The binder covers a surface of β-strands and adjoining loops on a C1q domain-containing protein from the mussel Mytilus. Aromatic and aliphatic side chains mix there with small polar ones. The binder, a 64-residue miniprotein with two helices, lays its second helix and its N-terminal loop against this surface.

Target sequence: MLEKRDTVAFSAYRSSSQTLSNGEIVIFDGAWTNVGKGYERSIGVFKAPNPGLYHLTAVVMSTEGNSLGLNLYHNGLRMTRSYLSGDGYKTGPFDVVILQKGDKVHIESDQIQTIFCNSNRYVTFSGYRIT

Starting binder: MVVFDPKVSLEENYERFKEGIRELEEELKRVTDKEDRNAIRAAIEAARREAGFLLRFIEARRRS

Modelled complex:
């Protein structure tokens, strides 16, 4: 019961493809879950409402024959890079990270590329507070 | 799609991800669209990573 007050989880999705240049943030413009209200859909940033250990993960898809270079960022510092080649949906960046209250994480492009997404909402960014 | 439920324990979430994987594997048998199949495969891979992480974390907590 006490953990309900401290629970944090978000699950966000893209509703359509996004073409990005180097340094642009991937905007997951919709959300199924935003407990703790840390995910800001308009800017694609999760702001940790509570300190703790967090698990973060993404699922992404390139356009046919193209690569994706994506990075997980914490307060402006790159944590994890994923480079994907070939067709189809792929697991993107993921990490387990200690966040302080107000810490920000996002996924950022490191090249000119398109994240492909149809209307099925399989391109996602999600996370939860473990402790 | 399998989504972490913060209202239940980590152990219950582990079981949810395992069941979700089984459900996605069944859905893959029925879906013919190439892009949908690829998305389901990626979702399975992500869910397997989540389940593996949860299990290892739960086991580590029990030992400390």
């Amino acid at each position: 019961m006490l953990e309900k007050r401290d629970t944090v989880a978000f699950s966000a999705y893209r509703s359509s493809s996004q073409t990005l240049s180097n340094g642009e943030i991937v905007i997951f413009d919709g959300a199924w879950t935003n407990v703790g209200k840390g995910y800001e859909r308009s800017i694609g940033v999760f702001k940790a409402p509570n300190p703790g250990l967090y698990h973060l993960t993404a699922v992404v898809m390139s356009t046919e024959g193209n690569s994706l270079g994506l990075n997980l960022y914490h307060n402006g510092l790159r944590m994890t890079r994923s480079y994907l080649s070939g067709d189809g949906y792929k697991t993107g960046p993921f990490d387990v990270v200690i966040l302080q209250k107000g810490d920000k994480v996002h996924i950022e492009s490191d090249q000119i590329q398109t994240i492909f997404c149809n209307s099925n909402r399989y391109v996602t960014f999600s996370g939860y507070r473990i402790t | 799609m399998v989504v972490f439920d913060p209202k239940v324990s980590l152990e219950e979430n582990y079981e949810r991800f395992k069941e979700g994987i089984r459900e996605l594997e069944e859905e893959l048998k029925r879906v013919t669209d190439k892009e949908d199949r690829n998305a389901i495969r990626a979702a399975i891979e992500a869910a397997r990573r989540e389940a593996g992480f949860l299990l290892r974390f739960i086991e580590a907590r029990r030992r400390s």

All structures and outcomes here are computed, and none has been checked by experiment. Each design is made from the best so far, called the incumbent, and compared with it. Mutations always refer to the binder.

Q: What happens to binding with p.Glu45Lys?

A: It is predicted to stay put. Glu45, on the second helix, rests against the target's Thr91, whereas lysine finds no steady partner. That contact appears dispensable, and the starting design remains the incumbent.

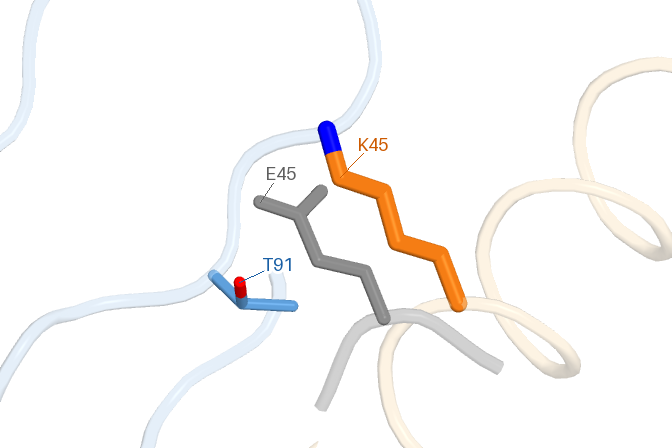
Position 45 in p.Glu45Lys beside the target's Thr91, with the old side chain gray, the new one orange and target residues blue. The close-ups each come from a single predicted structure, whose polar contacts are dashed; a bond that most other predictions lack is treated as absent in the text.

Q: Is p.Arg49Gln bad news for binding?

A: No, the prediction is neutral. Arg49, a turn further along, lies against the target's Thr91 and Phe94. The shorter glutamine gives up that packing but hydrogen-bonds to Thr91, which may be an even trade. The mutation is not kept.

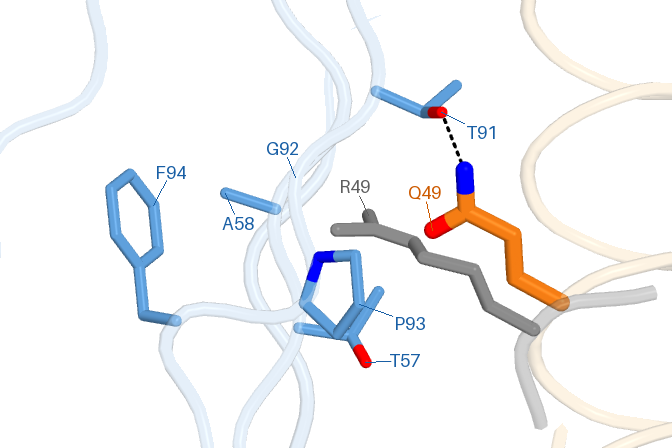
The p.Arg49Gln site with target residues including Thr57, Thr91 and Phe94.

Q: Does p.Leu10Tyr undermine what the incumbent does well?

A: No, it builds on it, with better predicted binding. Leu10, on the first helix, only grazes the target's Ile130, while tyrosine brushes the whole stretch from Tyr128 to Thr131. Elsewhere, the binder's Val3 meets the target's Trp32, and its Lys34 forms a salt bridge with the target's Glu64, although some contacts with Tyr128 fade. The larger ring may help seat the binder against the target's C-terminus. This design becomes the incumbent.

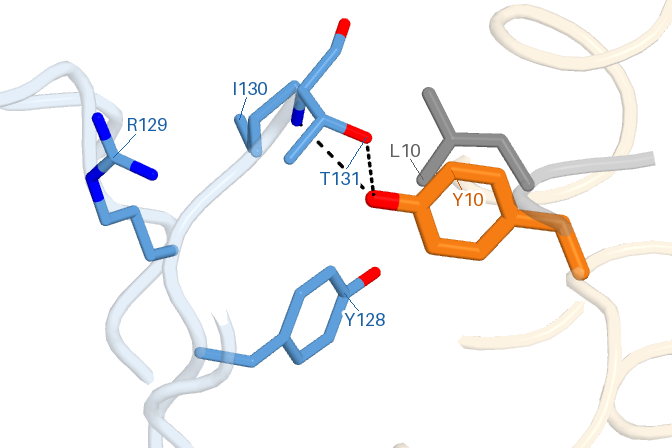
The p.Leu10Tyr site beside the target's Tyr128, Arg129, Ile130 and Thr131.

Q: How does a design with p.Glu27Phe, p.Asn38Phe, p.Ala39Trp and p.Arg49Gln compare with the incumbent?

A: It is predicted to fall far short, with no reliable bound arrangement. In the incumbent, Glu27 skims the target's Tyr122, Asn38 meets Tyr89, Ala39 nestles against Met61 and Tyr122, and Arg49 hydrogen-bonds to Thr91. Three new aromatic rings may overcrowd this region, but no single mutation can be blamed. None is kept.

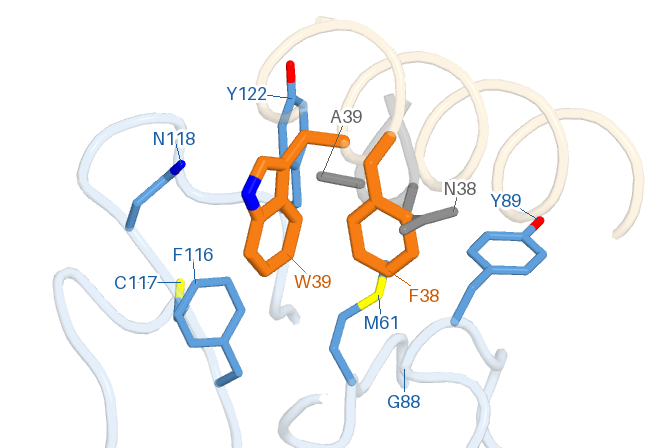
The p.Ala39Trp and p.Asn38Phe sites among target residues including Met61, Tyr89, Phe116 and Tyr122.

Q: Is binding enhanced by p.Phe57Leu?

A: Yes, the predicted gain is large. Both side chains, late in the second helix, touch the target's Ile130, and the binder's neighbouring Phe53 now also reaches the target's Phe94. Leucine stays hydrophobic while taking less room, perhaps letting the helix settle, though the contacts hardly explain so large a gain. This is the new incumbent.

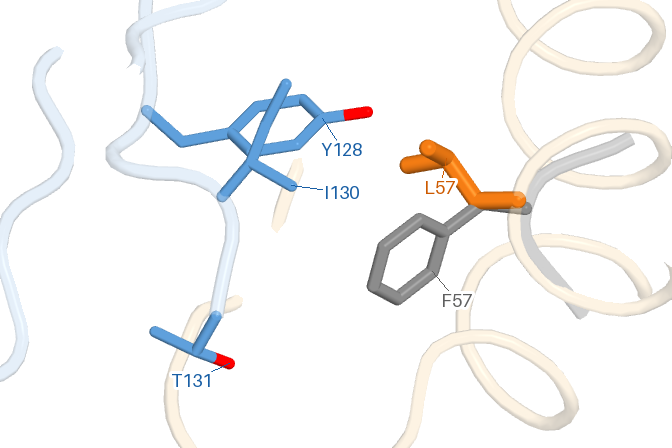
The p.Phe57Leu site with the target's Tyr128, Ile130 and Thr131.

Q: Do p.Val3Ile, p.Phe53Tyr, p.Leu54Met and p.Arg61Gly together weaken binding?

A: Yes, severely in the prediction, which cannot place the binder with confidence. In the incumbent, Val3 lies against the target's Ser11 and Trp32, while Leu54 and Arg61 only graze Tyr128 and Thr131 respectively. Phe53 sits among the target's His55, Phe94, Val96, Tyr128 and Ile130. A hydroxyl could be costly in that largely hydrophobic patch, and glycine could loosen the helix end, but the effects cannot be separated. The incumbent stands.

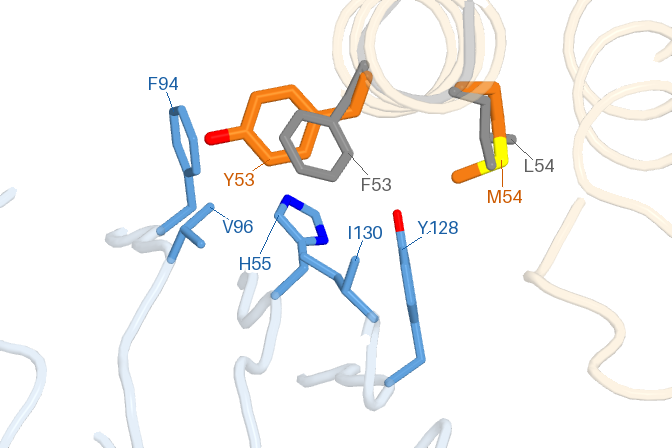
The p.Phe53Tyr and p.Leu54Met sites with the target's His55, Phe94, Val96, Tyr128 and Ile130.

Q: What happens to binding with p.Met1Pro, p.Arg49Gln, p.Glu50Ser and p.Phe53Trp?

A: It is predicted to drop sharply, and no dependable complex emerges. The incumbent's Met1 touches the target's Trp32 and Tyr122, Arg49 hydrogen-bonds to Thr57 and Thr91, and Glu50 hydrogen-bonds to His55. Serine may be too short to reach that histidine, and tryptophan too large for the space Phe53 fills. Either is only a possibility, and the set is dropped.

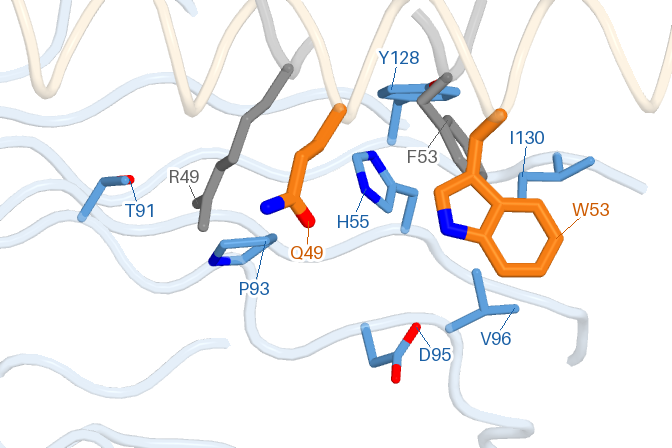
The p.Phe53Trp and p.Arg49Gln sites with target residues including His55, Thr91, Val96 and Ile130.

Q: Is p.Ile40Leu bad news for binding?

A: No, it looks neutral in the model. Either isomer on the second helix leans on the target's Tyr122. The binder gains some packing against the target's Met61 and Tyr122 but loses the hydrogen bond from its Asp36 to the target's Asn120. Ile40 stays.

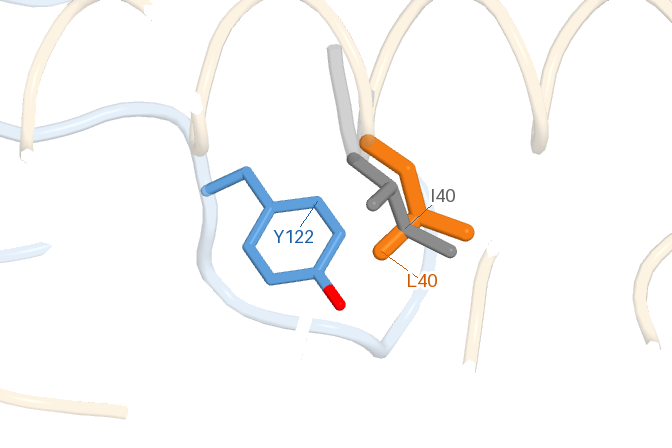
The p.Ile40Leu site beside the target's Tyr122.

Q: Does p.Ala39Met undermine the incumbent's hold on the target?

A: No, it is predicted to keep pace. Alanine touches the target's Tyr122, and flexible methionine extends to Met61 and Asn118 as well. Further along, the binder loses touch with the target's Phe94. There is evidently room for a longer side chain but no net reward, so it is not adopted.

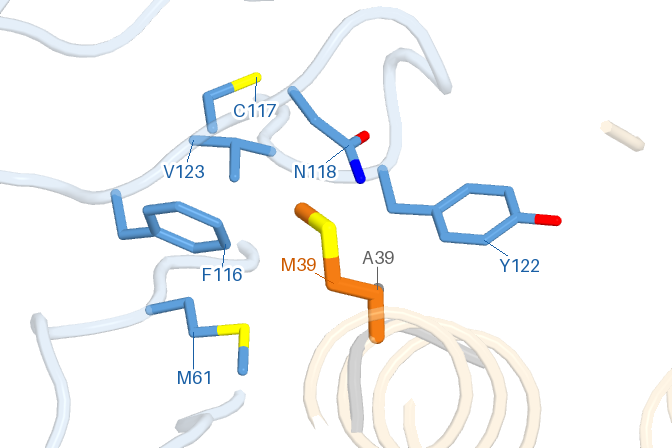
The p.Ala39Met site among target residues including Met61, Asn118 and Tyr122.

Q: How does p.Glu35Lys measure up against the incumbent?

A: It probably matches it in predicted binding. Glu35, early in the second helix, rests on the target's Phe116, near the like-charged Glu64. Lysine keeps the ring contact and removes the repulsion, but the binder's Asp36 again loses its bond to the target's Asn120. Charge here seems to matter little, and the incumbent stays.

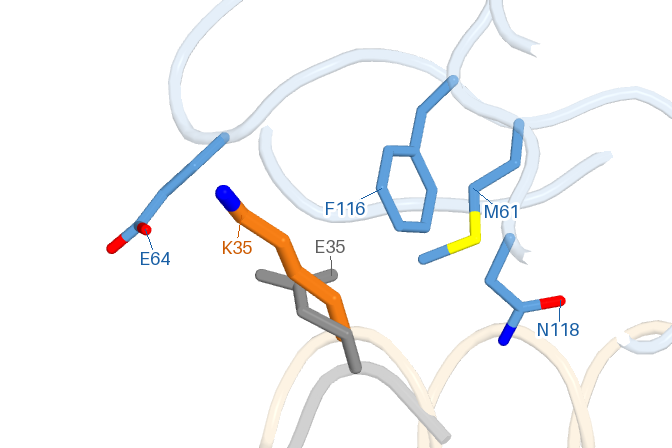
The p.Glu35Lys site with the target's Met61, Glu64, Phe116 and Asn118.

Q: Is binding enhanced by p.Gly52Ala?

A: No, predicted binding is essentially unaltered. Alanine generally suits a helix better than glycine, but neither makes steady contact with the target from this position. Gly52 is retained.

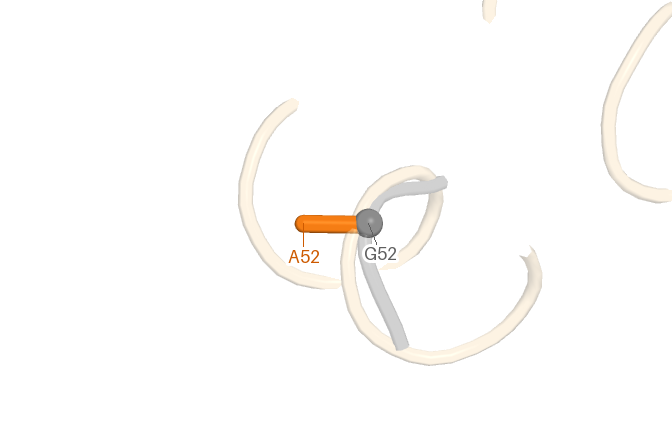
The p.Gly52Ala site, with no target residue close enough to draw.

Q: Does p.Tyr10Trp weaken binding?

A: No, computed binding looks unaffected. In the current incumbent, Tyr10 hydrogen-bonds to the backbone of the target's Thr131, whereas tryptophan lies against Ile130. Tyrosine's advantage over leucine may therefore come from aromatic bulk more than from that particular bond. Tyr10 stays.

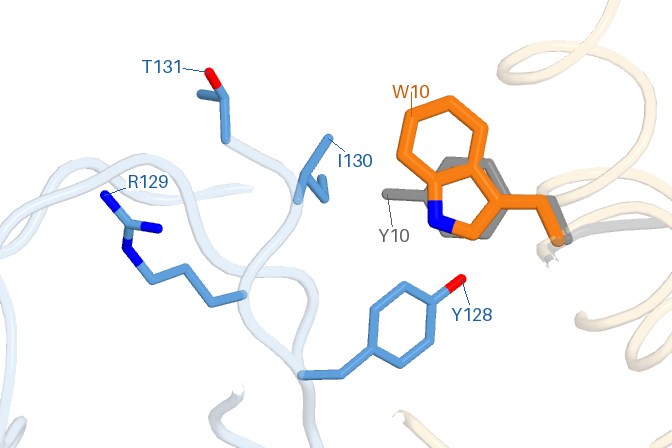
The p.Tyr10Trp site beside the target's Tyr128, Arg129, Ile130 and Thr131.

Q: What happens to binding with p.Glu35Asp, p.Asn38Lys, p.Ala39Gly and p.Glu45Asp?

A: It is predicted to go up. Asn38 merely skims the target's Met61 and Tyr89. Lysine lies along Met61 and Gly88, hydrogen-bonds to the Ser62 backbone and forms a salt bridge with Asp87, so both its carbon chain and its charged tip find partners.

The binder's Asp35 keeps the target's Phe116 without approaching Glu64, and Gly39 only brushes Met61 and Tyr122. Asp45 trades the target's Thr91 for packing and a hydrogen bond with Tyr89. Lys38 is a tempting explanation, but no design isolates it. All four mutations enter the new incumbent.

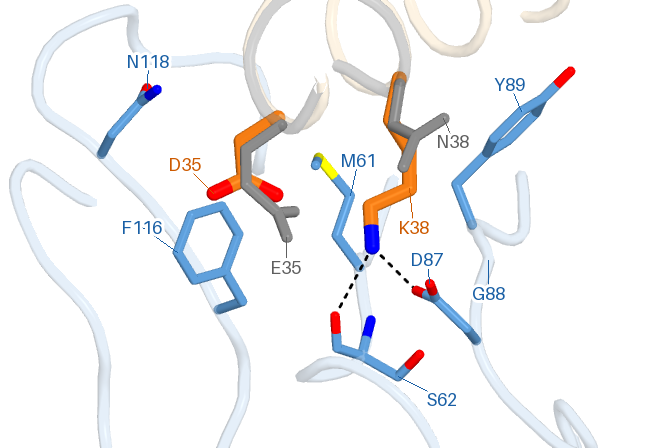
The p.Asn38Lys and p.Glu35Asp sites with target residues including Met61, Ser62, Asp87, Gly88 and Phe116.

Q: Is the combination of p.Pro6Trp, p.Gly39Tyr, p.Glu50Leu and p.Phe53Tyr bad news for binding?

A: Yes, predicted binding suffers badly, and the binder's placement becomes uncertain. The incumbent's Pro6 fits against the target's Thr7, Ala9 and Val35, and Gly39 lies near Met61 and Tyr122, so large rings might crowd either spot. Leucine cannot reproduce Glu50's hydrogen bond to the target's His55, and tyrosine again adds a hydroxyl to Phe53's patch. The cause is unresolved, and nothing is kept.

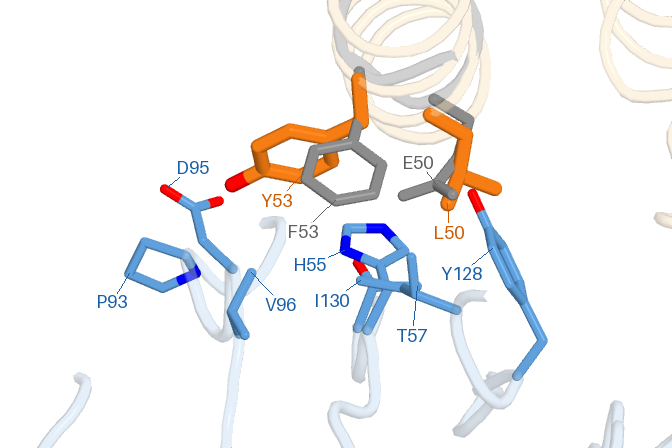
The p.Phe53Tyr and p.Glu50Leu sites, laid onto the earlier design's pose, with target residues including His55, Thr57, Val96 and Tyr128.

Q: Does p.Val3His undermine what the incumbent achieves?

A: No, it holds level in the prediction. In the N-terminal loop, histidine preserves valine's contacts with the target's Ser11 and Trp32 and adds a hydrogen bond to Thr33. An exposed bond may gain little over bonding to water. Val3 remains.

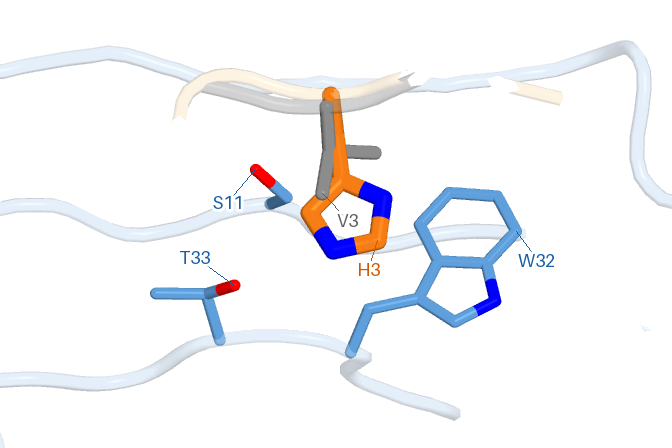
The p.Val3His site with the target's Ser11, Trp32 and Thr33.

Q: How does p.Ile40Leu compare with the incumbent in this newer background?

A: The two are predicted to match. Leucine again takes over isoleucine's contact with the target's Tyr122, suggesting that the ring accepts either branched shape. Ile40 is kept.

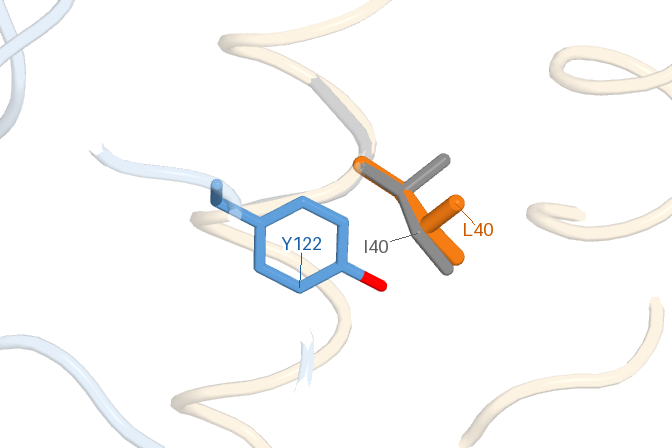
The p.Ile40Leu site next to the target's Tyr122.

Q: Is binding enhanced by p.Asp45Tyr?

A: No, it is expected to be about the same. Tyrosine gives up aspartate's hydrogen bond to the target's Tyr89 but lies against both Tyr89 and Thr91. Acidic, basic and aromatic residues have now all been tolerated here. Asp45 stays.

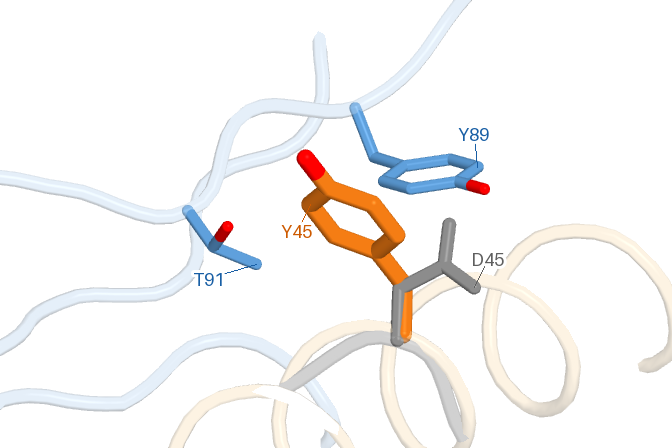
The p.Asp45Tyr site with the target's Tyr89 and Thr91.

Q: Does p.Glu11Leu weaken binding?

A: No, the model shows no real change. Neither side chain at this first-helix position steadily touches the target, so the added hydrophobic surface has no partner there. The incumbent is unchanged.

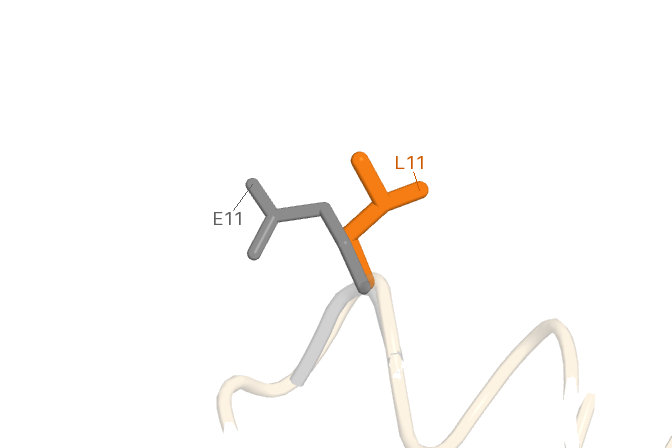
The p.Glu11Leu site, with no target residue near enough to draw.

Q: What happens to binding with p.Asp35Gln, p.Ile40Leu, p.Glu50Leu and p.Leu57Ile?

A: It is predicted to fall steeply. Gln35 and Leu40 preserve the contacts with the target's Phe116 and Tyr122. Leu50, however, touches the target's Tyr128 in place of glutamate's hydrogen bond to His55 and packing with His55 and Thr57. Ile57 only grazes Tyr128 and Ile130, where leucine sat firmly on Ile130. Positions 50 and 57 are the likeliest culprits, though neither change is tested alone. The incumbent stands.

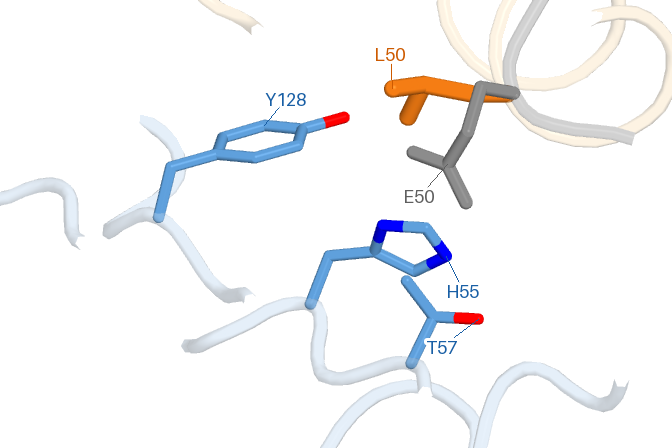
The p.Glu50Leu site with the target's His55, Thr57 and Tyr128.

The best design overall carries p.Leu10Tyr, p.Glu35Asp, p.Asn38Lys, p.Ala39Gly, p.Glu45Asp and p.Phe57Leu. It is predicted to bind far better than the start, with a confidently modelled interface.

Final binder: MVVFDPKVSYEENYERFKEGIRELEEELKRVTDKDDRKGIRAAIDAARREAGFLLRLIEARRRS

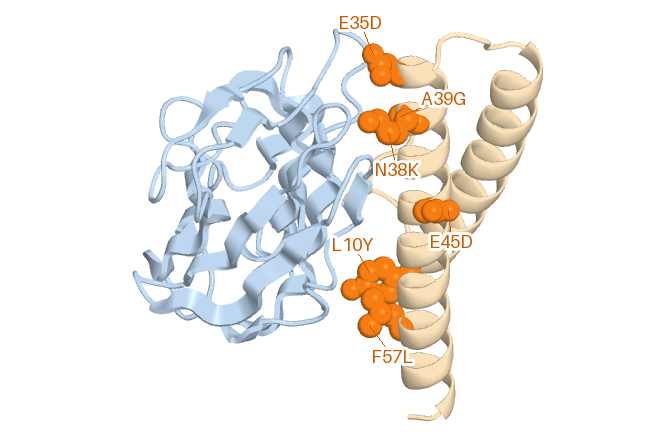
The whole final complex, with the target pale blue, the binder pale orange and side chains that differ from the start as orange spheres.

What does this target want from a binder? Around its His55, Val96, Tyr128 and Ile130, the predictions favor Phe53 beside the smaller Leu57, with Glu50 hydrogen-bonding to His55. Leucine at 57 is the clearest single gain. The case for Glu50 and Phe53 is indirect, since every design replacing them fares far worse but also carries other mutations.

The predictions also favor an aromatic residue at binder position 10, near the target's C-terminus, and Lys38 reaching the target's Asp87, in company with Asp35, Gly39 and Asp45. The binder's N-terminal loop covers the target's Ala9, Ser11 and Trp32, and a branched hydrophobic residue at 40 suits Tyr122. Binder positions 3, 11, 35, 45, 49 and 52 tolerate the single changes tried. The models argue against combinations that put large rings at 39, enlarge Phe53 or remove Glu50's carboxylate, and they show that an extra contact alone need not improve predicted binding.